# Antibody Fv substitutions against primosomal replication protein N

The target is primosomal replication protein N from Betaproteobacteria, a protein involved in restarting DNA replication. The site lies mostly on its beta strands, with a few loop residues alongside.

Target sequence: MTRPPPASSQQPESAALLNRVELSGVLIERKALRFTPAGVPVTECLIGHQSEQLEAGSNRRVECEVPAIALGETAHWLQAASPGTRLQLSGFLAARSRHSRQPRLHVTKIEFVEGNQDAKVLQEEG

Starting Fv: VH: QVQLQESGPGLVKPSQTLSLTCSFSGFSLSYSMYDIGWIRQPSGKGLEWLAYISSSGSTYYNPSLKSRLTISKDTSKNQVSLKITSVTAADTAVYFCARGIMIAIEYWGQGTLVTVSS VL: DIQMTQSTSSLSASVGDRVTITCRASQRINKFVAWYQQKPGKAVKLLILYASSLQSGVPSRFSGSGSGTDYTLTISSLQQEDFATYFCQQRDDDPWTFGQGTKLEIK

Modelled complex:
Amino acid sequence: MTRPPPASSQQPESAALLNRVELSGVLIERKALRFTPAGVPVTECLIGHQSEQLEAGSNRRVECEVPAIALGETAHWLQAASPGTRLQLSGFLAARSRHSRQPRLHVTKIEFVEGNQDAKVLQEEG
Amino acid sequence: QVQLQESGPGLVKPSQTLSLTCSFSGFSLSYSMYDIGWIRQPSGKGLEWLAYISSSGSTYYNPSLKSRLTISKDTSKNQVSLKITSVTAADTAVYFCARGIMIAIEYWGQGTLVTVSS
Amino acid sequence: DIQMTQSTSSLSASVGDRVTITCRASQRINKFVAWYQQKPGKAVKLLILYASSLQSGVPSRFSGSGSGTDYTLTISSLQQEDFATYFCQQRDDDPWTFGQGTKLEIK
């Protein structure tokens, strides 16, 4: 499979396949910090979401719980948060495993929304 | 520091409208994702949820009281108000305002006593 | 309406005791249960959300558990400052209802 060259009609645009999720929510529950066999820190958590959305011409209240996971430095940042903390997340969706097709949010960037209108941006850095 | 403060009339005569105001410090209604609500506790009785208003301004009411309740917010004053029409002695209670997250009430005010009496 | 019942209205215990307070929902609910502490003259405090998640600043001696209709708050080693009234609340469906409260008295 090939993509068109950048300067001609034969090259497709250099497109990364999009898988980007941004979500506002509340940390409902988090599991204790654990480590992969390679020693990478992991935090698994549940993010509660509530919003009001326009869908098919009607406003509706939307509520759901999104399982999420963070690896590396982001795992430590989630461990610093308490249940009930409001946060804004960015990441991508992936299946839990080859045998469980339910998606979970892999968190790569976190903003903690504090009560005094301050938002603190935390994200993984190399 | 987040603080909620109720303000109310103390005494209201039957059939009148009870008006309550909640003032906030430590966060702004303009930029928050918080629900603000009202809960009451009659003397010697349990807590009863009354209403909440979402950050987007949508209102939600306890169905058993819905016809008598109006909740509103004034983002410029950083306040939320509750009105209860046609009050009776059954409306005598301590009234709390509260800031909620989606599944719980994370901050409560100190409460203000309202007595309905002739 | 989903009713939350705390069958015990008052409970006496000594410092150091393990105390369990129970809350029963009138139908199965999805763990959207919170526990609150109310002390005379103080603002109500959130202790537990989502049946078992501990709120920031709450001592680790407090824990919550439960599913379906039965939910519990446990204080593993009672302290003098734990004298208070404890309420459960559900937010699984409107209206969001509270238990009647359990007053914990410390000798």

All structures and binding outcomes here come from computer predictions, and none is measured. Binder residues are marked HC (heavy chain) or LC (light chain), and unmarked residues belong to the target. Numbering is sequential along each chain.

## Round 1: HC M102Y

Relative to the starting Fv, HC M102Y is predicted to bind better, and it becomes the current lead. In CDR-H3, methionine rests against the target's Gly48, His49 and Gln50. Tyrosine keeps those contacts, reaches Val26 and Ile28, and hydrogen-bonds to Glu65 and the Cys64 backbone. LC Lys31 also gains a salt bridge with Glu29. The surface seems to suit a ring that covers nonpolar side chains while offering a hydroxyl to their polar neighbours.

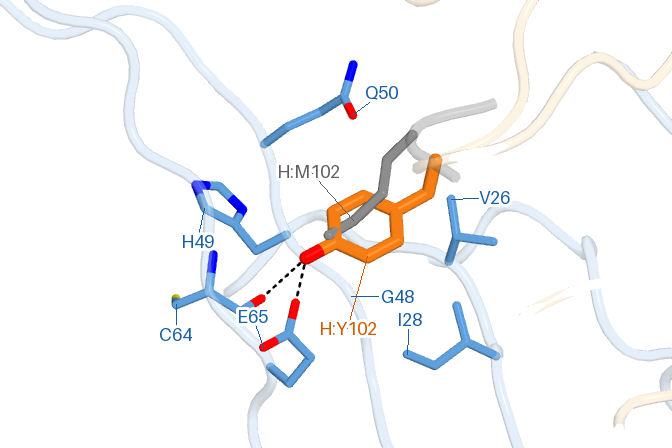
HC M102Y, with the old side chain gray and the new one orange, beside target residues in blue, including Val26, Ile28, Gln50, Cys64 and Glu65. Throughout, dashed lines are the polar contacts of just the one model drawn; the description keeps to bonds found in a majority of the models.

## Round 2: HC S32L

The HC S32L variant's predicted affinity rises above that of the current lead, so the substitution is kept. This CDR-H1 serine has no stable target contact, and leucine only grazes Arg86 and Glu114. Elsewhere, HC Met33 gains contact with Gly25 and HC Tyr102 a backbone hydrogen bond to Gln50, while HC Tyr52 loses its bond to Arg61. The benefit may be indirect, through how the loops settle.

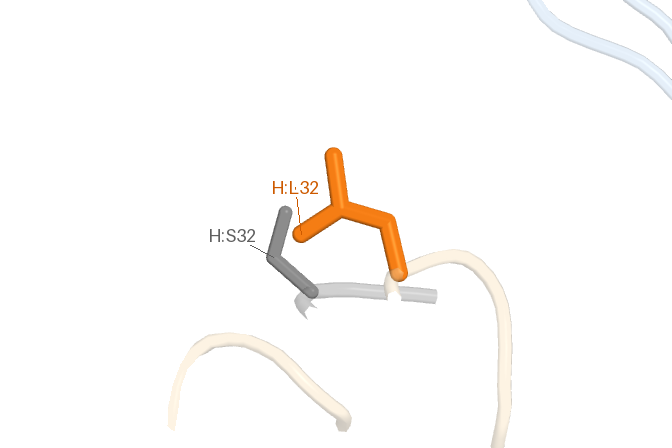
HC S32L, with no target residue near enough to be drawn.

## Round 3: HC R99W/Y102R and LC Y50R/Q55E

HC R99W/Y102R with LC Y50R/Q55E makes the Fv bind far worse in the model, and the current lead stays. The variant cannot be placed reliably, so its contacts are unknown. It gives up HC Tyr102, which bonds to Glu65, and LC Tyr50, which covers Ile28, Glu29 and Leu46. Losing both rings is a plausible cause, but the other substitutions may contribute.

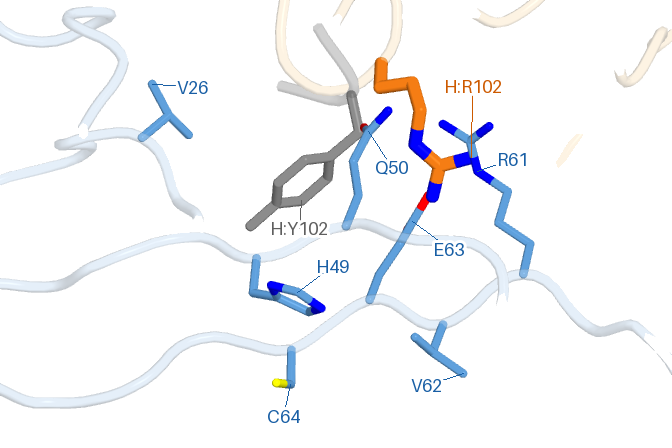
HC Y102R, laid onto the earlier design's pose, near target Val26, Gln50, Arg61 and Glu63.

## Round 4: HC Y102M

Relative to the current lead, HC Y102M is expected to bind worse and is dropped. Methionine lies against Val26, Gly48, His49 and Gln50, but the hydrogen bonds to Gln50 and Glu65 disappear, along with the Glu63 contact. This reversal of round 1 suggests that tyrosine's polar contacts add something that nonpolar packing alone cannot supply.

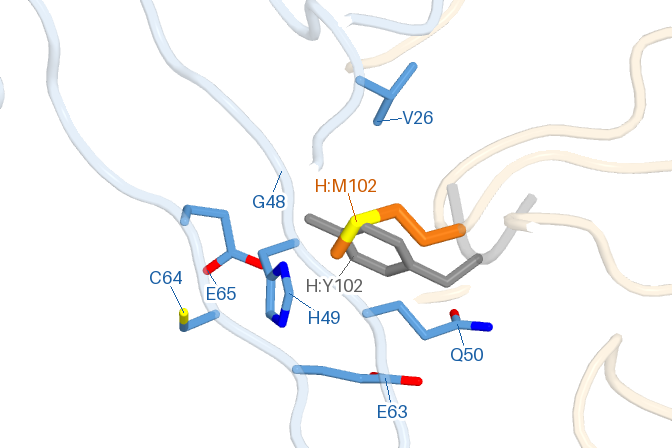
HC Y102M with target Val26, Gly48, His49, Gln50, Glu63 and Glu65.

## Round 5: HC Y31L/S54D and LC L49S

With HC Y31L/S54D and LC L49S, computed affinity sinks far below that of the current lead, and none is kept. HC Leu31 loses tyrosine's faint contacts with Gly115 and Asn116. In CDR-H2, HC Asp54 trades a hydrogen bond to Glu52 for a salt bridge with Arg61, while HC Asp35 loses its own bridge to Arg61 and HC Tyr60 its bond to Glu52. Framework residue LC Leu49 covers Ile28 and Pro83, whereas serine only brushes Pro83. Both the rearranged polar network and the lost packing could be costly.

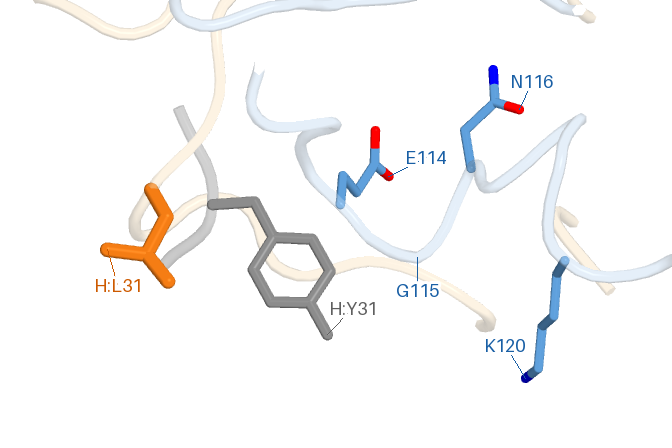
HC Y31L with target Glu114, Gly115, Asn116 and Lys120.

## Round 6: HC M33Y/S58H/E106Y

HC M33Y/S58H/E106Y makes predicted binding far worse, leaving the current lead unchanged. HC Tyr33 retains the backbone hydrogen bond to Arg86, but its packing shifts from Gly25 and Arg86 to Ser51. HC His58 keeps a bond to Glu52 and adds one to Asn59. HC Tyr106 touches Gly84 at the price of glutamate's salt bridge with Arg86. A looser hold on Arg86 may outweigh the new contacts.

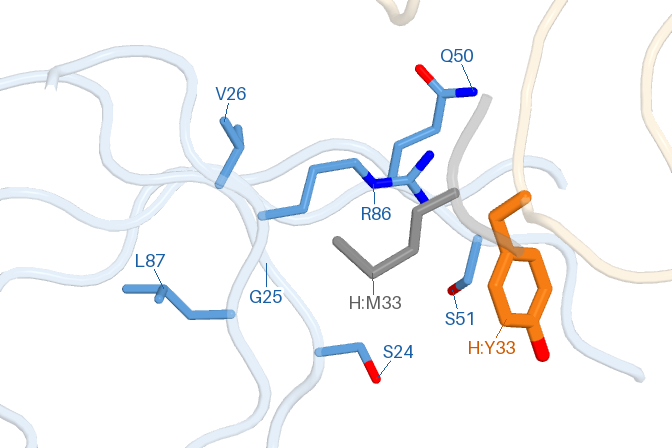
HC M33Y with target Ser24, Gly25, Ser51 and Arg86.

## Round 7: HC M33F/S54W/Y102M

Compared with the current lead, HC M33F/S54W/Y102M is predicted to bind far worse and is set aside. HC Phe33 still holds Arg86 and touches Ser24 in place of Gly25. HC Trp54 leans on Gln50 without serine's bond to Glu52, and HC Tyr60 loses its Glu52 bond too. HC Met102 again lacks tyrosine's hydrogen bonds. The drop exceeds that of round 4, which suggests that one or both new aromatic residues add a penalty.

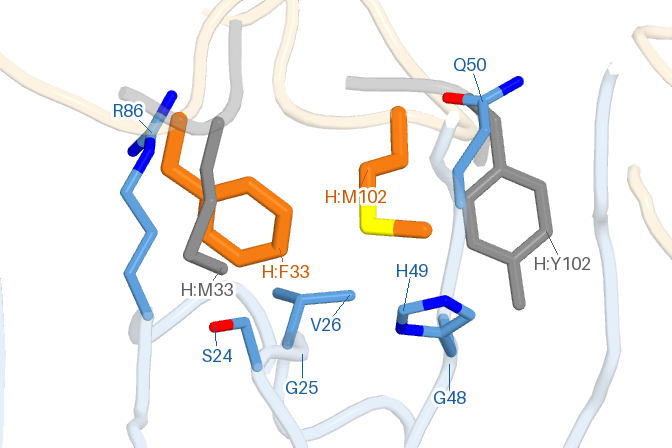
HC M33F/Y102M with target Ser24, Val26, Gly48, Gln50 and Arg86.

## Round 8: HC F27L/Y31R/L32Y and LC L54M

The modelled affinity of HC F27L/Y31R/L32Y with LC L54M falls below that of the current lead, which stands. None of the replaced residues has more than a glancing target contact. HC Tyr32 now meets Val113 and HC Tyr34 presses against Arg86, but HC Met33 loses its Gly25 contact and its backbone bond to Arg86. A shift in CDR-H1 could explain the result.

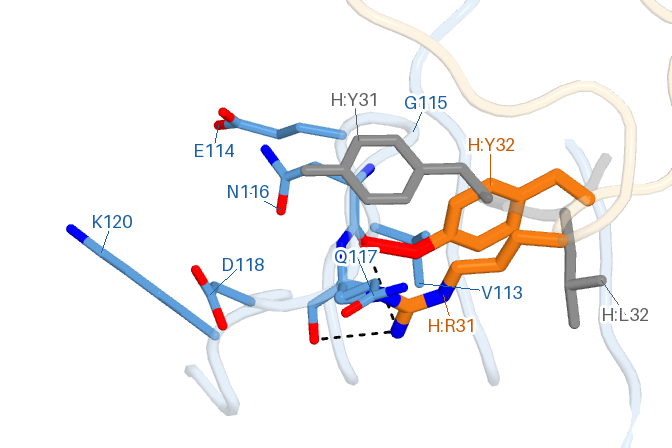
HC Y31R/L32Y with target Val113, Glu114, Gly115 and Asn116.

## Round 9: HC S58T/I101N and LC L49Y

HC S58T/I101N with LC L49Y is expected to make the Fv bind far worse, and it is not carried forward. HC Thr58 touches Glu52 without serine's hydrogen bond. HC Asn101 only skims Val26, Gln50 and Arg86, where isoleucine sits snugly. LC Tyr49 keeps the Ile28 and Pro83 contacts and bonds to the backbone of Pro83 and Gly84, yet LC Ser53 loses its Pro83 contact and LC Lys31 its bridge to Glu29. The larger ring may disturb its neighbours, although its effect is not isolated.

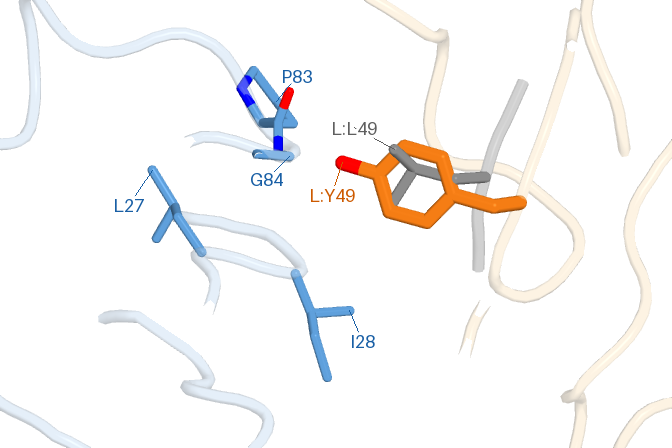
LC L49Y with target Leu27, Ile28, Pro83 and Gly84.

## Round 10: LC L49D

Relative to the current lead, LC L49D is predicted to bind far worse and is rejected. No dependable binding arrangement emerges. Leucine sits against the nonpolar Ile28 and Pro83, so aspartate would probably remove that packing and bury a charge without a partner. Even a framework position can matter greatly when it faces the target.

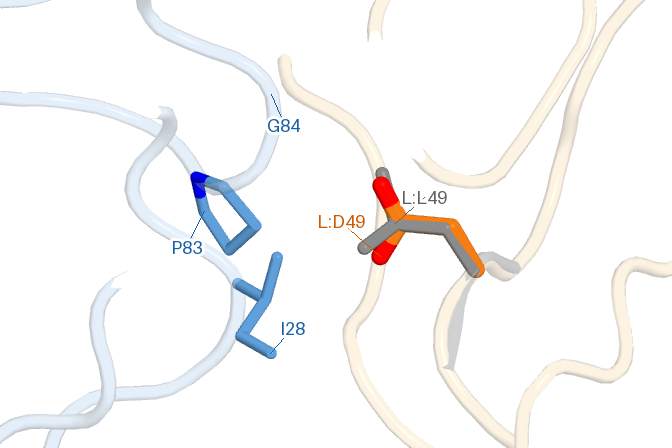
LC L49D, laid onto the earlier design's pose, with target Ile28, Pro83 and Gly84.

## Round 11: HC Y31F/M33G/I101N/Y102M

The HC Y31F/M33G/I101N/Y102M variant's computed affinity drops far below that of the current lead, so it is discarded. HC Phe31 makes no lasting contact. HC Gly33 keeps the backbone bond to Arg86 but has no side chain to pack, HC Asn101 makes only faint contacts, and HC Met102 forfeits the bonds to Gln50 and Glu65. Thinning several contacts at once probably compounds the cost seen in round 4.

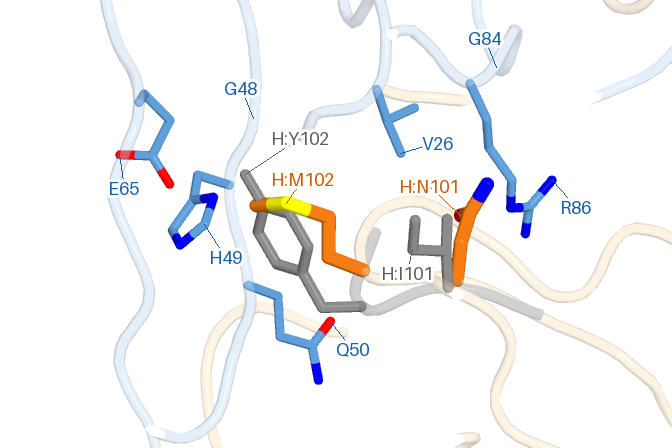
HC I101N/Y102M with target Val26, Gly48, Gln50, Glu65 and Arg86.

## Round 12: HC M33S/S54H and LC Y50M/S56T

HC M33S/S54H with LC Y50M/S56T makes modelled binding far worse, and the current lead is retained. The complex is too uncertain for new contacts to be read. The substitutions replace HC Met33 at Gly25 and Arg86, HC Ser54 at Glu52, and LC Tyr50 at Ile28, Glu29 and Leu46, while LC Ser56 only grazes Ser82. No single change can be assigned the loss.

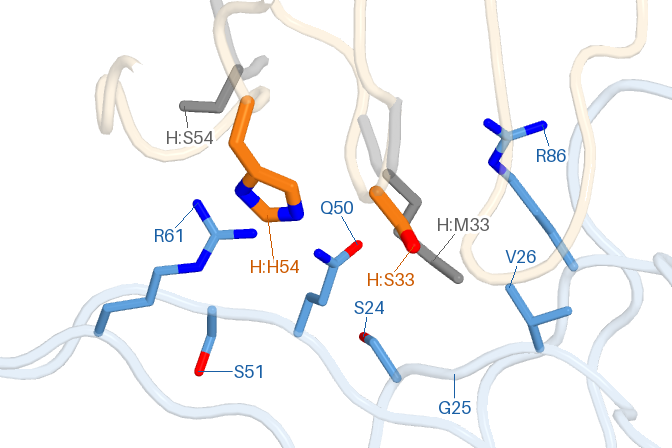
HC M33S/S54H with target Gly25, Gln50, Ser51, Arg61 and Arg86.

## Round 13: LC Y50Q

Against the current lead, LC Y50Q is expected to bind far worse and is not kept. In CDR-L2, glutamine still touches Ile28 and adds a hydrogen bond to Glu65, but it gives up Glu29 and Leu46. LC Lys31 loses its bridge to Glu29, and HC Ser58 its bond to Glu52. The broad tyrosine ring appears to be worth more here than the new polar contact.

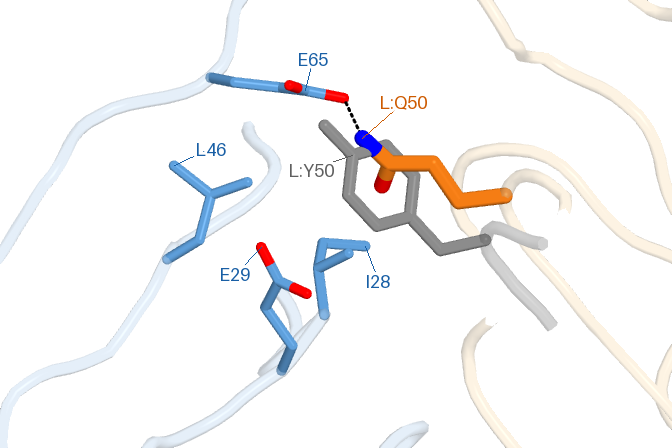
LC Y50Q with target Ile28, Glu29, Leu46 and Glu65.

## Round 14: HC Y34R/S58V and LC S53T

With HC Y34R/S58V and LC S53T, predicted affinity sinks below that of the current lead, which remains in place. HC Arg34 forms a salt bridge with Asp118 but puts positive charge beside Arg86, which tyrosine only brushes. HC Val58 touches Glu52 without a hydroxyl to bond to it. LC Thr53 preserves serine's contacts with Pro83 and the Ile28 backbone. Charge repulsion and lost polar contacts, including the LC Lys31 bridge to Glu29, may both contribute.

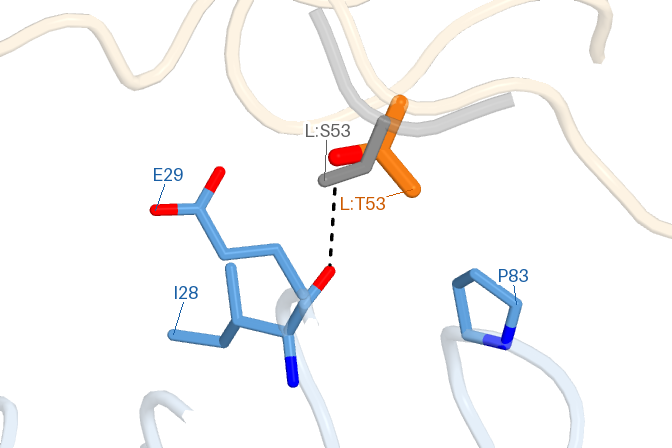
LC S53T with target Ile28, Glu29 and Pro83.

## Round 15: HC G26L/I101S and LC F32R/S52N

HC G26L/I101S with LC F32R/S52N is predicted to make the Fv bind better, and this variant becomes the current lead. In CDR-L1, LC Phe32 merely rests against Glu65, whereas arginine forms a salt bridge with it. HC Ser101 loosens the packing against Val26, Gln50 and Arg86. HC Leu26 has no stable contact, and LC Asn52 grazes Glu29 as serine does. The new charge pair is a plausible source of the gain, but it is not tested alone.

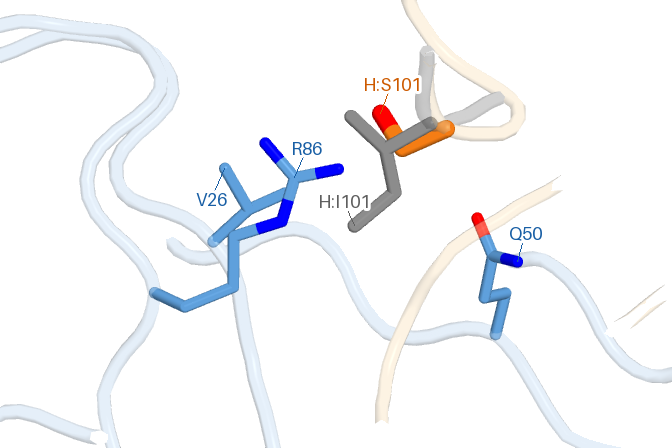
HC I101S with target Val26, Gln50 and Arg86.

## Round 16: HC G100K/S101I and LC N52S

Relative to the current lead, HC G100K/S101I with LC N52S is predicted to bind better, and all are carried forward. HC Lys100 keeps glycine's backbone bond to Arg86 and adds a hydrogen bond to Gln50, as HC Asp35 loses its own. The restored HC Ile101 fits against Val26, Gly84 and Arg86, while LC Ser52 still only skims Glu29. HC Met33 and HC Tyr34 also gain packing against Arg86. Fuller coverage around this arginine and the lysine's bond may both help.

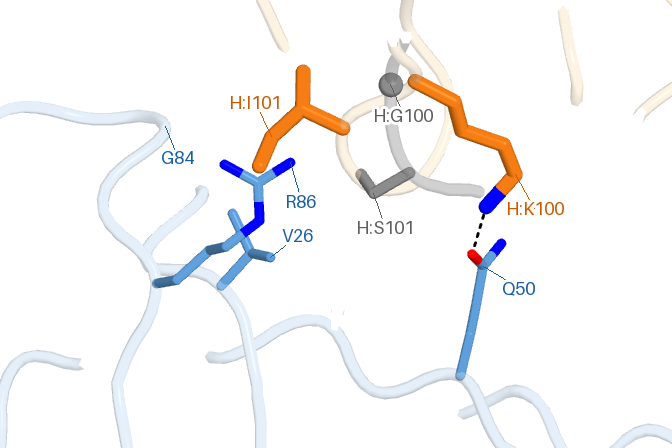
HC G100K/S101I with target Val26, Gln50, Gly84 and Arg86.

## HC G26L/S32L/G100K/M102Y and LC F32R

The best design overall comes from round 16. It differs from the starting Fv by HC G26L/S32L/G100K/M102Y and LC F32R, and it is predicted to bind far better, with a confidently modelled interface.

Final Fv: VH: QVQLQESGPGLVKPSQTLSLTCSFSLFSLSYLMYDIGWIRQPSGKGLEWLAYISSSGSTYYNPSLKSRLTISKDTSKNQVSLKITSVTAADTAVYFCARKIYIAIEYWGQGTLVTVSS VL: DIQMTQSTSSLSASVGDRVTITCRASQRINKRVAWYQQKPGKAVKLLILYASSLQSGVPSRFSGSGSGTDYTLTISSLQQEDFATYFCQQRDDDPWTFGQGTKLEIK

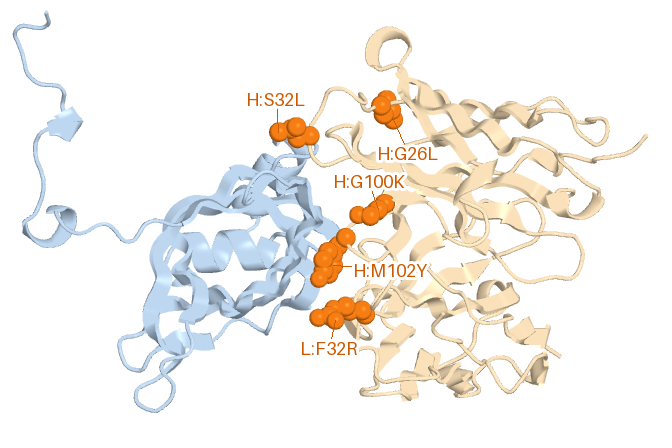
The whole final complex, with the target pale blue, the binder pale orange and the side chains that differ from the start as orange spheres.

## What this target wants from a binder

The clearest predictions come from single substitutions. They favor tyrosine at HC 102, covering Val26, Ile28 and Gly48 while bonding to Glu65, tyrosine at LC 50 over Ile28, Glu29 and Leu46, and nonpolar leucine at LC 49 against Ile28. They also prefer leucine to serine at HC 32, despite its scant contact.

Combined substitutions give more tentative guidance. Around Arg86, the predictions favor methionine at HC 33, lysine at HC 100, glutamate at HC 106 and isoleucine at HC 101, although serine there also appears in an improved variant. The favored design meets Glu52 with the hydroxyls of HC Ser54, HC Ser56 and HC Tyr60. It also pairs opposite charges: LC Lys31 with Glu29, LC Arg32 with Glu65, LC Arg91 with Glu63 and LC Asp94 with Arg61.

The predictions argue against aspartate at LC 49, glutamine at LC 50 and methionine at HC 102, and less firmly against replacing HC Met33 or HC Ser54. They disfavor several variants that gain a hydrogen bond or salt bridge, so weigh any new contact against the packing and bonds it displaces.